Designing an antibody against a basic surface of an integrase

A surface crowded with lysine and arginine poses a chemical problem. Their charged tips need water or a polar partner, while their hydrocarbon stems can pack against nonpolar groups. This site, on an integrase from Rhodanobacteraceae, mixes such residues with aromatic rings and exposed backbone. Our binder is an antibody Fv. All structures and binding outcomes here are computational predictions, not measurements.

Target sequence: MTLRKPHSGKYLRPASEIALQSEQRLHKSLVRIGNDAAHYLRCFRTAHGRQLALNRVNAGIYVWTEAVWEHAPNRFQTMRKKRYTEHQPRIATLEANAARLYKGNPADYWCFPTLGDLDAFTDWYKAL

Starting antibody: VH: EVQLVESGGGLVQPGGSLRLSCAASGFTIYDYWIHWVRQAPGKGLEWVASIQTDLSRTSYADSVKGRFTISADTSKNTAYLQMNSLRAEDTAVYYCAREYEDEYTHILHDALAYWGQGTLVTVSS VL: DIQMTQSPSSLSASVGDRVTITCRASQSVFLDLAWYQQKPGSAPSLLIYSITRLQSGVPSRFSGSRSGTDFTLTISSLQPEDFATYYCQQMTGGNQFTFGQGTKVEIK

The two are predicted to dock like this:
Amino acid sequence: MTLRKPHSGKYLRPASEIALQSEQRLHKSLVRIGNDAAHYLRCFRTAHGRQLALNRVNAGIYVWTEAVWEHAPNRFQTMRKKRYTEHQPRIATLEANAARLYKGNPADYWCFPTLGDLDAFTDWYKAL
Amino acid sequence: EVQLVESGGGLVQPGGSLRLSCAASGFTIYDYWIHWVRQAPGKGLEWVASIQTDLSRTSYADSVKGRFTISADTSKNTAYLQMNSLRAEDTAVYYCAREYEDEYTHILHDALAYWGQGTLVTVSS
Amino acid sequence: DIQMTQSPSSLSASVGDRVTITCRASQSVFLDLAWYQQKPGSAPSLLIYSITRLQSGVPSRFSGSRSGTDFTLTISSLQPEDFATYYCQQMTGGNQFTFGQGTKVEIK
Repeated sequence: MTLRKPHSGKYLRPASEIALQSEQRLHKSLVRIGNDAAHYLRCFRTAHGRQLALNRVNAGIYVWTEAVWEHAPNRFQTMRKKRYTEHQPRIATLEANAARLYKGNPADYWCFPTLGDLDAFTDWYKAL
Repeated sequence: EVQLVESGGGLVQPGGSLRLSCAASGFTIYDYWIHWVRQAPGKGLEWVASIQTDLSRTSYADSVKGRFTISADTSKNTAYLQMNSLRAEDTAVYYCAREYEDEYTHILHDALAYWGQGTLVTVSS
Repeated sequence: DIQMTQSPSSLSASVGDRVTITCRASQSVFLDLAWYQQKPGSAPSLLIYSITRLQSGVPSRFSGSRSGTDFTLTISSLQPEDFATYYCQQMTGGNQFTFGQGTKVEIK
């Protein structure tokens, strides 16, 4: 009888409940892109081609976007976690699934306190 | 490899001022949130202030708004906490801290994995 | 404004005991939460991040869980090095942190 590896955190890292709820919201509003088998991310694009990637494994609503920090409304300015320059490393899953967010391009990383904040941000982002 | 070293603590009278420093090594403070957390003697942890220089953003606990100013000098890789109008209740060990980033995935977590050893501020007549 | 109410404020326990510490959030929102251990004279050290994830080097006897607004740190079999003060901490996408008031775990 073959059992799963008990000590591999990578194999025991399911999507969080909030990430699954966030994914459902984004799927209603944006176009799904990238590989459905990707473990860490679910990726989307706007009708205008801007990309967004949802972190599936953090206990919270964490999202990569294209670099839009200069234009983001004030209400979202406290929700930025990090700005990535085009040279800074980031999760490799972005390369194949949301390449405009991968190194070679600047990107923003966000943490939204509520699903309502995610919805409001998404409405703004998709209008860009 | 990530290290934070606080300095600048000391004895000061009520109404006085003091500037704390948080010297960072092993990473560039420009790219990360730096936090100040204090602990009064025998008491719990209290968040004080945060800065993300890259984002030109600061935030403050209500207890220190208008009296404390957080800043950074990226050329020295150092963050600062300017404390004005000091009160007895500001007596504490002051820590600076940085959030956890996974070295392989580069995913950021809202947890403080890196702490300095603290610097004591005593506000007493 | 999210308050974290940590309980108990102190407890006495023996080596081998199961210890449970709870933090309750004042609002029913989605929170990311961490747990810290602090020994006298030292800075806090991170035990658990993202509610359930053990920091590298943390023994498997530590675990974190959530039920609604209640977040729990469990030590399944208390060891001598586990006598310390424990804090929960949240930061939800905003510009403020909130710590619980701490739980001192003492030898019985």

Numbering runs sequentially along each chain, without antibody conventions. Each mutant is built on and compared with the incumbent, the best design so far, initially the starting antibody.

Light-chain T92G, in CDR-L3, is expected to hurt. The threonine only grazes target Pro113, and glycine makes no lasting contact. So little is lost that the cause may be added loop flexibility. The starting design stays.

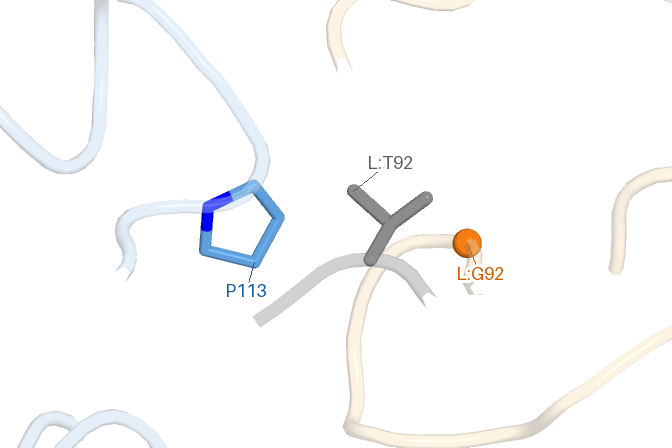
Light-chain T92G near target Pro113, with the old side chain gray, the new one orange and target residues blue. Each close-up shows one of several predicted models, with close polar atoms joined by dashes; the text follows the consensus of the predictions, so the two can differ.

Heavy-chain L55N and L108Y together have a negative predicted effect and are dropped. In CDR-H2, Leu55 packs on target Arg80 and hydrogen-bonds to it through the backbone; asparagine gives this up and lies against target Trp69. In CDR-H3, the tyrosine keeps leucine's packing on target Lys82 and Tyr109, adding Tyr84 and a backbone hydrogen bond to Asn58. Either substitution could be responsible.

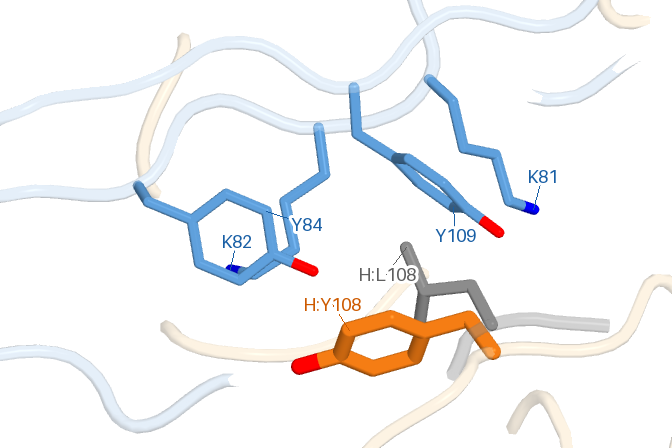
Heavy-chain L108Y with target Lys81, Lys82, Tyr84 and Tyr109.

Heavy-chain H106Y, in CDR-H3, is predicted to make little difference and is not kept. Both rings pack on target Pro89 and Arg90, although a backbone hydrogen bond to Tyr84 disappears. Either flat side chain seems able to cover this loop.

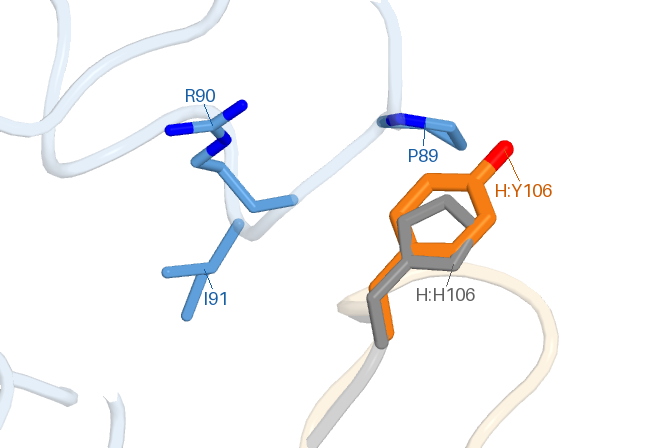
Heavy-chain H106Y with target Pro89, Arg90 and Ile91.

Light-chain M91F, in CDR-L3, is expected to help, and becomes the incumbent. Methionine brushes target Lys81, while phenylalanine has no stable target contact. Elsewhere, heavy-chain Leu55 gains packing on target Lys82, and heavy-chain Thr105 on target Tyr40. The ring may act indirectly, supporting the binding loops.

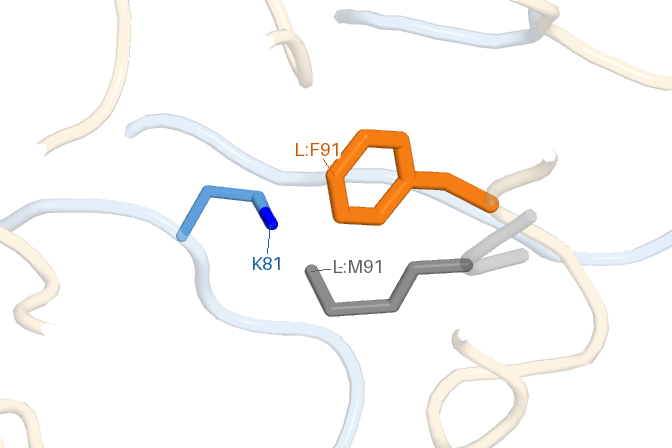
Light-chain M91F near target Lys81.

For light-chain I51F with R53F, both in CDR-L2, the predicted effect is negative. The new rings pack where their predecessors did, on target Ala59 and Arg13 respectively, while heavy-chain Leu55 loses target Lys82. Removing the like-charge pairing of light-chain Arg53 and target Arg13 looks sensible, yet is not enough to carry this mutant. The incumbent stands.

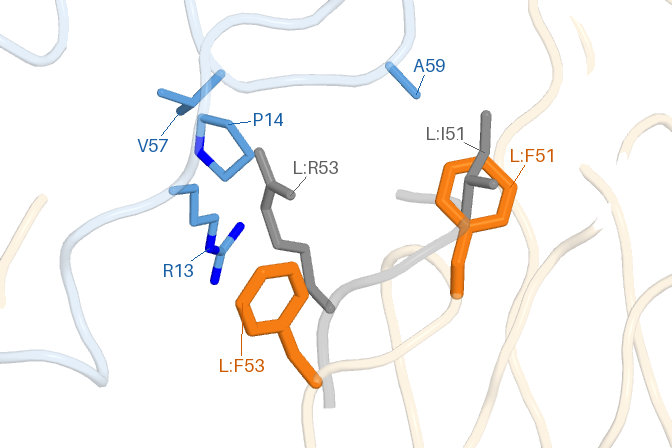
Light-chain I51F and R53F with target Arg13, Pro14, Val57 and Ala59.

Heavy-chain D31V with light-chain I51V is expected to hurt badly and is discarded. In the incumbent, the CDR-H1 aspartate hydrogen-bonds to target Gln88 and, through backbone, to Lys82, while the isoleucine rests on target Ala59. Valine's side chain cannot hydrogen-bond, but the mutant has no reliable modelled placement, so we cannot trace the damage.

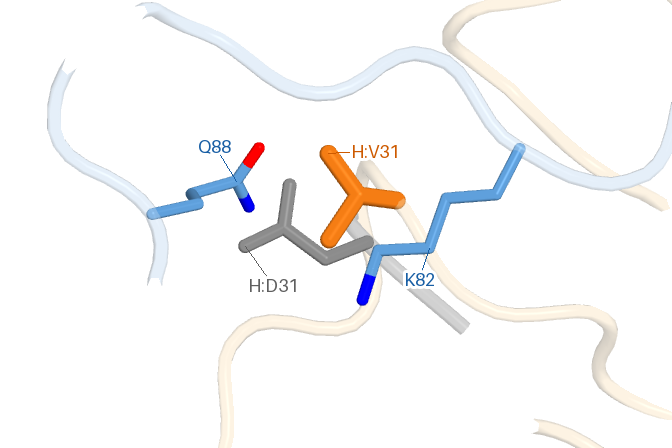
Heavy-chain D31V with target Lys82 and Gln88.

Light-chain L31F, in CDR-L1, and Y49E, in the framework, have a strongly negative predicted effect. Originally Leu31 skims target Ala59, and Tyr49 skims target Arg13. The phenylalanine packs on target Arg13 and Pro14, but the glutamate finds no steady partner. The antibody shifts, and heavy-chain Asp31, Trp33 and Asp54 lose polar bonds along the target's Lys81 to Arg83 strand. New edge packing apparently cannot repay that loss, and the pair is rejected.

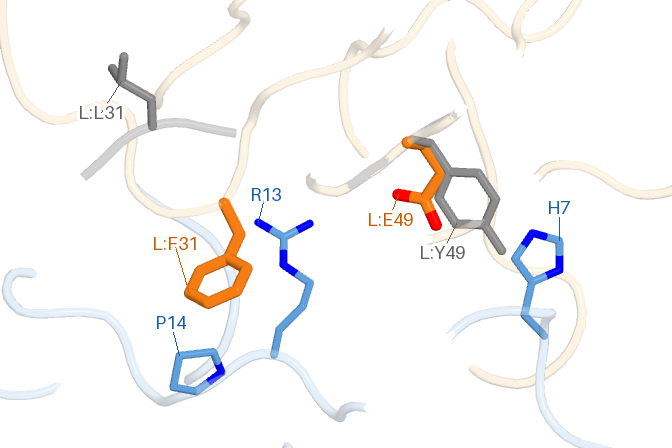
Light-chain L31F and Y49E with target His7, Arg13 and Pro14, the old binder overlaid on the new pose.

Heavy-chain Y104L with I107T, both in CDR-H3, is expected to hurt severely and is set aside. Tyr104 packs on target His7, and Ile107 on target Tyr40, Trp64 and Ile91. No dependable arrangement emerges for the mutant. A small polar threonine plausibly suits that hydrophobic patch poorly, though the lost tyrosine may also matter.

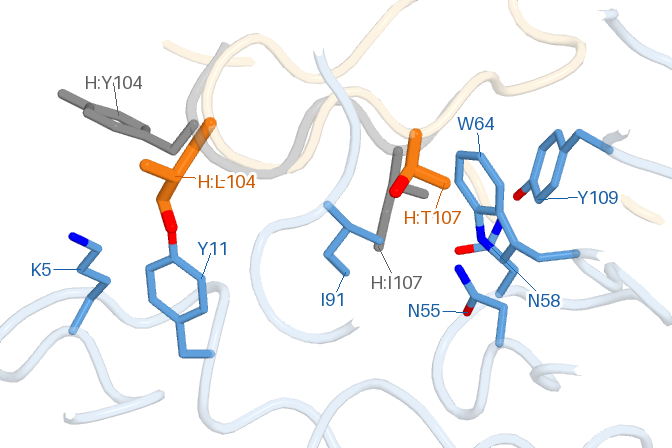
Heavy-chain Y104L and I107T with target residues including Tyr11, Trp64, Ile91 and Tyr109.

The predicted effect of heavy-chain D54E, in CDR-H2, is negative, so aspartate stays. Aspartate packs on target Arg83 and forms a salt bridge with it; glutamate keeps only the packing. The charge is unchanged, which suggests that the extra methylene fits poorly.

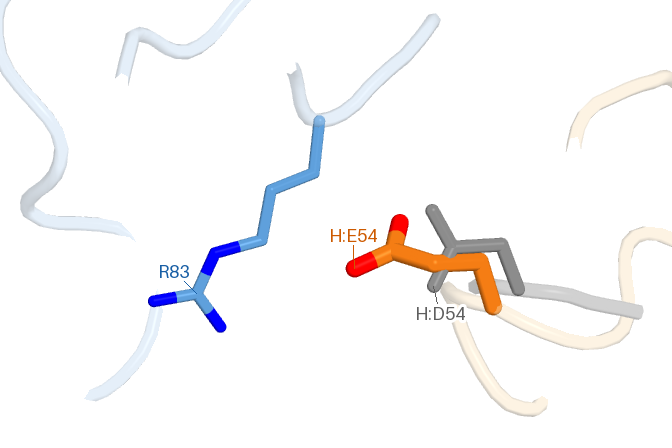
Heavy-chain D54E with target Arg83.

Heavy-chain L55W with light-chain F30R is expected to hurt greatly and is not adopted. Leu55 lies against target Trp69 and the stretch from Arg80 to Arg83, whereas tryptophan retains only Trp69 and Arg83. Heavy-chain Arg57 also loses its bond to the backbone of target Arg80. In CDR-L1, arginine packs on target Ile18 as phenylalanine did. Poorer packing along the strand is a plausible cause, but the added charge could contribute.

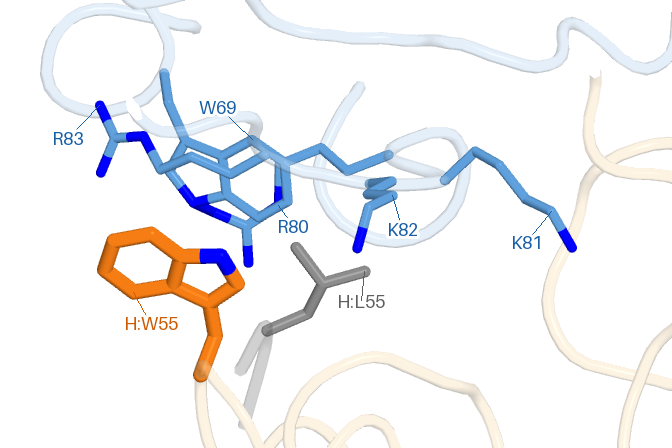
Heavy-chain L55W with target Trp69 and Arg80 through Arg83.

Heavy-chain H109Y, in CDR-H3, has a positive predicted effect and joins the incumbent. Histidine hydrogen-bonds to target Asn58, whereas tyrosine packs on it, and light-chain Ser50 gains a hydrogen bond to the backbone of target Ala59. The larger ring may seat this target loop better.

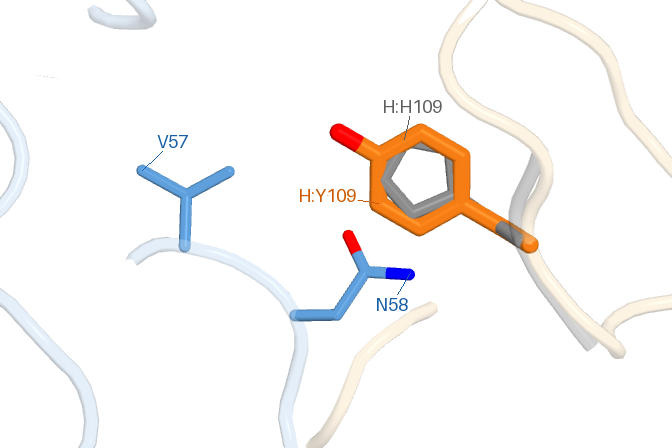
Heavy-chain H109Y with target Val57 and Asn58.

Heavy-chain E103Q is expected neither to help nor to hurt, and is left out. Neither residue at this CDR-H3 position holds a target contact, so the charge seems dispensable.

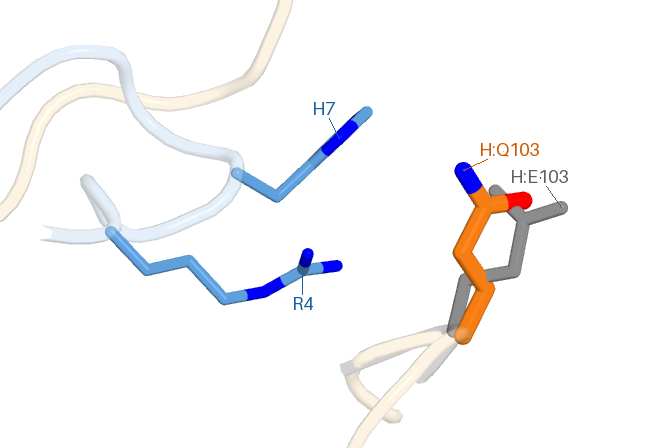
Heavy-chain E103Q near target Arg4 and His7.

Heavy-chain D54N with L108P is expected to help, and both are carried forward. Asparagine trades the salt bridge to target Arg83 for packing and a backbone hydrogen bond. Proline keeps leucine's packing on target Lys82 and Tyr109 but loses a backbone bond to Asn58. Heavy-chain Glu101 gains a salt bridge to target Lys82, while heavy-chain Glu99 loses one to target Lys81. Proline may stiffen CDR-H3 usefully, and length may matter more than charge at heavy-chain position 54, but neither substitution is tested alone.

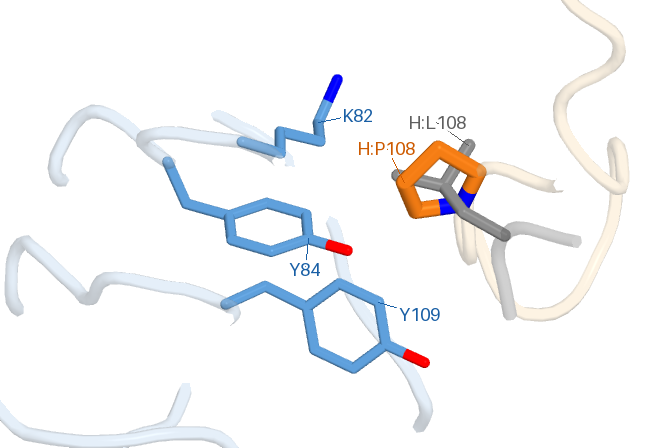
Heavy-chain L108P with target Lys82, Tyr84 and Tyr109.

Light-chain G93R, in CDR-L3, has a roughly neutral predicted effect, and the incumbent remains. Glycine scarcely reaches target Pro113; arginine packs on it and forms a salt bridge with target Asp117. However, heavy-chain Asn54 and Asp110 lose hydrogen bonds to target Arg83 and Tyr62, respectively. Gains and losses may cancel.

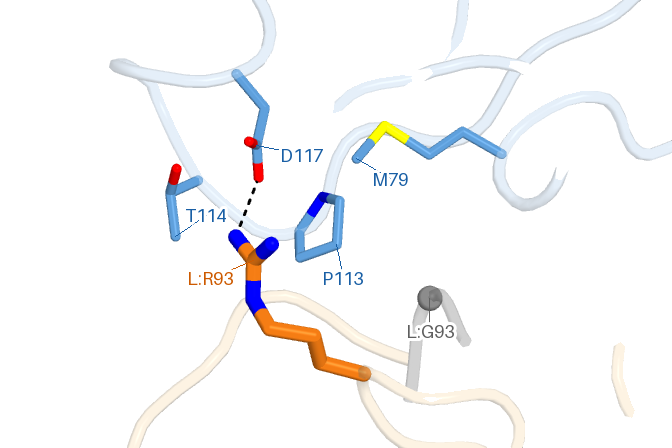
Light-chain G93R with target Met79, Pro113, Thr114 and Asp117, the old binder overlaid on the new pose.

With light-chain F30L, predicted binding hardly changes, and phenylalanine is retained. Leucine gives up the ring's packing on target Ile18, and light-chain Asn95 loses a hydrogen bond to the backbone of target Thr78. These contacts appear to contribute little.

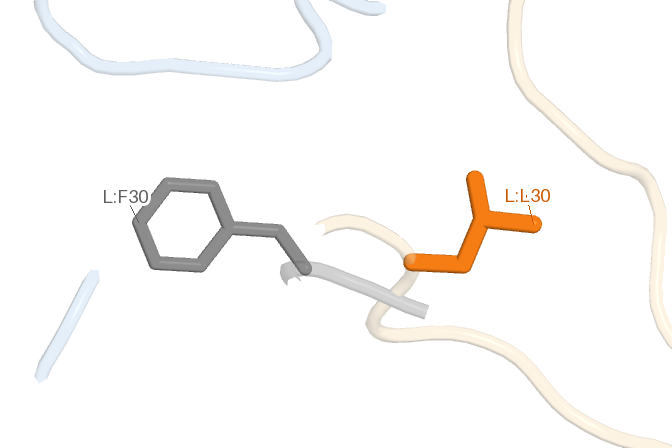
Light-chain F30L, the old binder overlaid on the new pose, with no target residue near enough to draw.

Heavy-chain I107M with light-chain I51Y is expected to hurt, so both isoleucines stay. Heavy-chain Ile107 packs on target Trp64 and Tyr109, and methionine keeps only Trp64. The tyrosine, like the isoleucine it replaces, rests on target Ala59. Branched isoleucine may fill the aromatic patch better, though the light-chain ring could also be at fault.

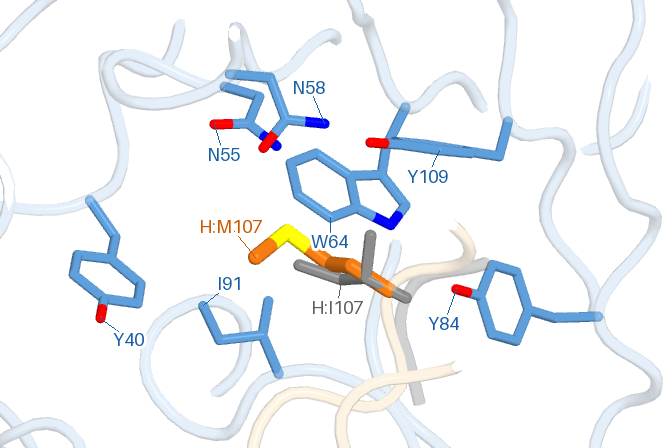
Heavy-chain I107M with target residues including Tyr40, Trp64, Ile91 and Tyr109.

Heavy-chain R57Q with H106Y yields no clear predicted change and is not taken up. In CDR-H2, glutamine preserves arginine's hydrogen bond to the backbone of target Gln77 but not its packing. Tyrosine matches histidine's contacts with target Tyr84, Pro89 and Arg90. Keeping those interactions probably explains the tolerance.

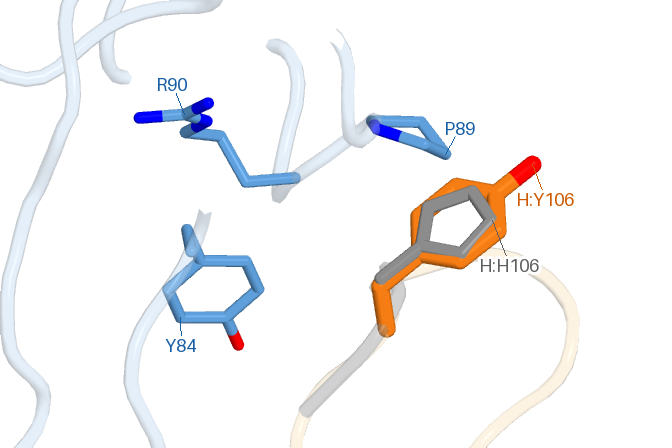
Heavy-chain H106Y with target Tyr84, Pro89 and Arg90.

The best design carries light-chain M91F and heavy-chain D54N, L108P and H109Y. It is predicted to bind far better than the start, with a confidently modelled interface.

Final antibody: VH: EVQLVESGGGLVQPGGSLRLSCAASGFTIYDYWIHWVRQAPGKGLEWVASIQTNLSRTSYADSVKGRFTISADTSKNTAYLQMNSLRAEDTAVYYCAREYEDEYTHIPYDALAYWGQGTLVTVSS VL: DIQMTQSPSSLSASVGDRVTITCRASQSVFLDLAWYQQKPGSAPSLLIYSITRLQSGVPSRFSGSRSGTDFTLTISSLQPEDFATYYCQQFTGGNQFTFGQGTKVEIK

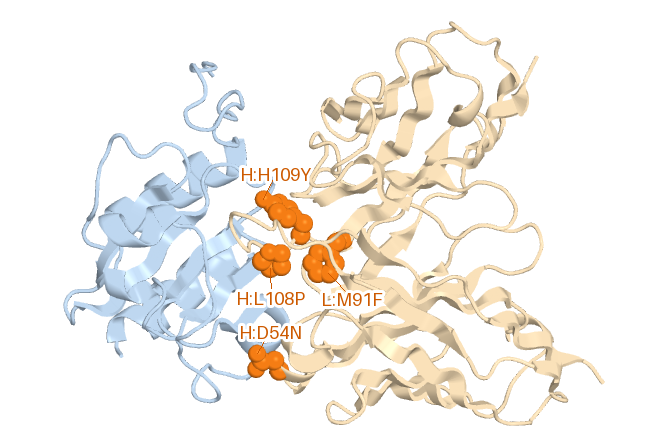
The final complex, with the target pale blue, the binder pale orange and side chains differing from the start as orange spheres.

What does this target want? The predictions favor a heavy-chain grip on its Lys81 to Arg83 strand. Heavy-chain Trp33 and a short polar residue at position 54 supply hydrogen bonds, Leu55 supplies packing, and Glu101 and Asp110 pair with the lysines. Along CDR-H3, they favor Thr105 bonding backbone to backbone with target Ile91, histidine or tyrosine at 106, branched hydrophobic isoleucine at 107, proline at 108 (tested with Asn54), and tyrosine at 109. In the light chain, they favor phenylalanine at 91, apparently as indirect support.

They disfavor glutamate at heavy-chain 54, glycine at light-chain 92, and edge contacts that pull the antibody off the strand. Replacing heavy-chain Leu55 or Ile107, or light-chain Ile51, also looks risky, although that evidence comes entirely from double mutants. Even on this basic surface, the predictions favor a charge only where it fits.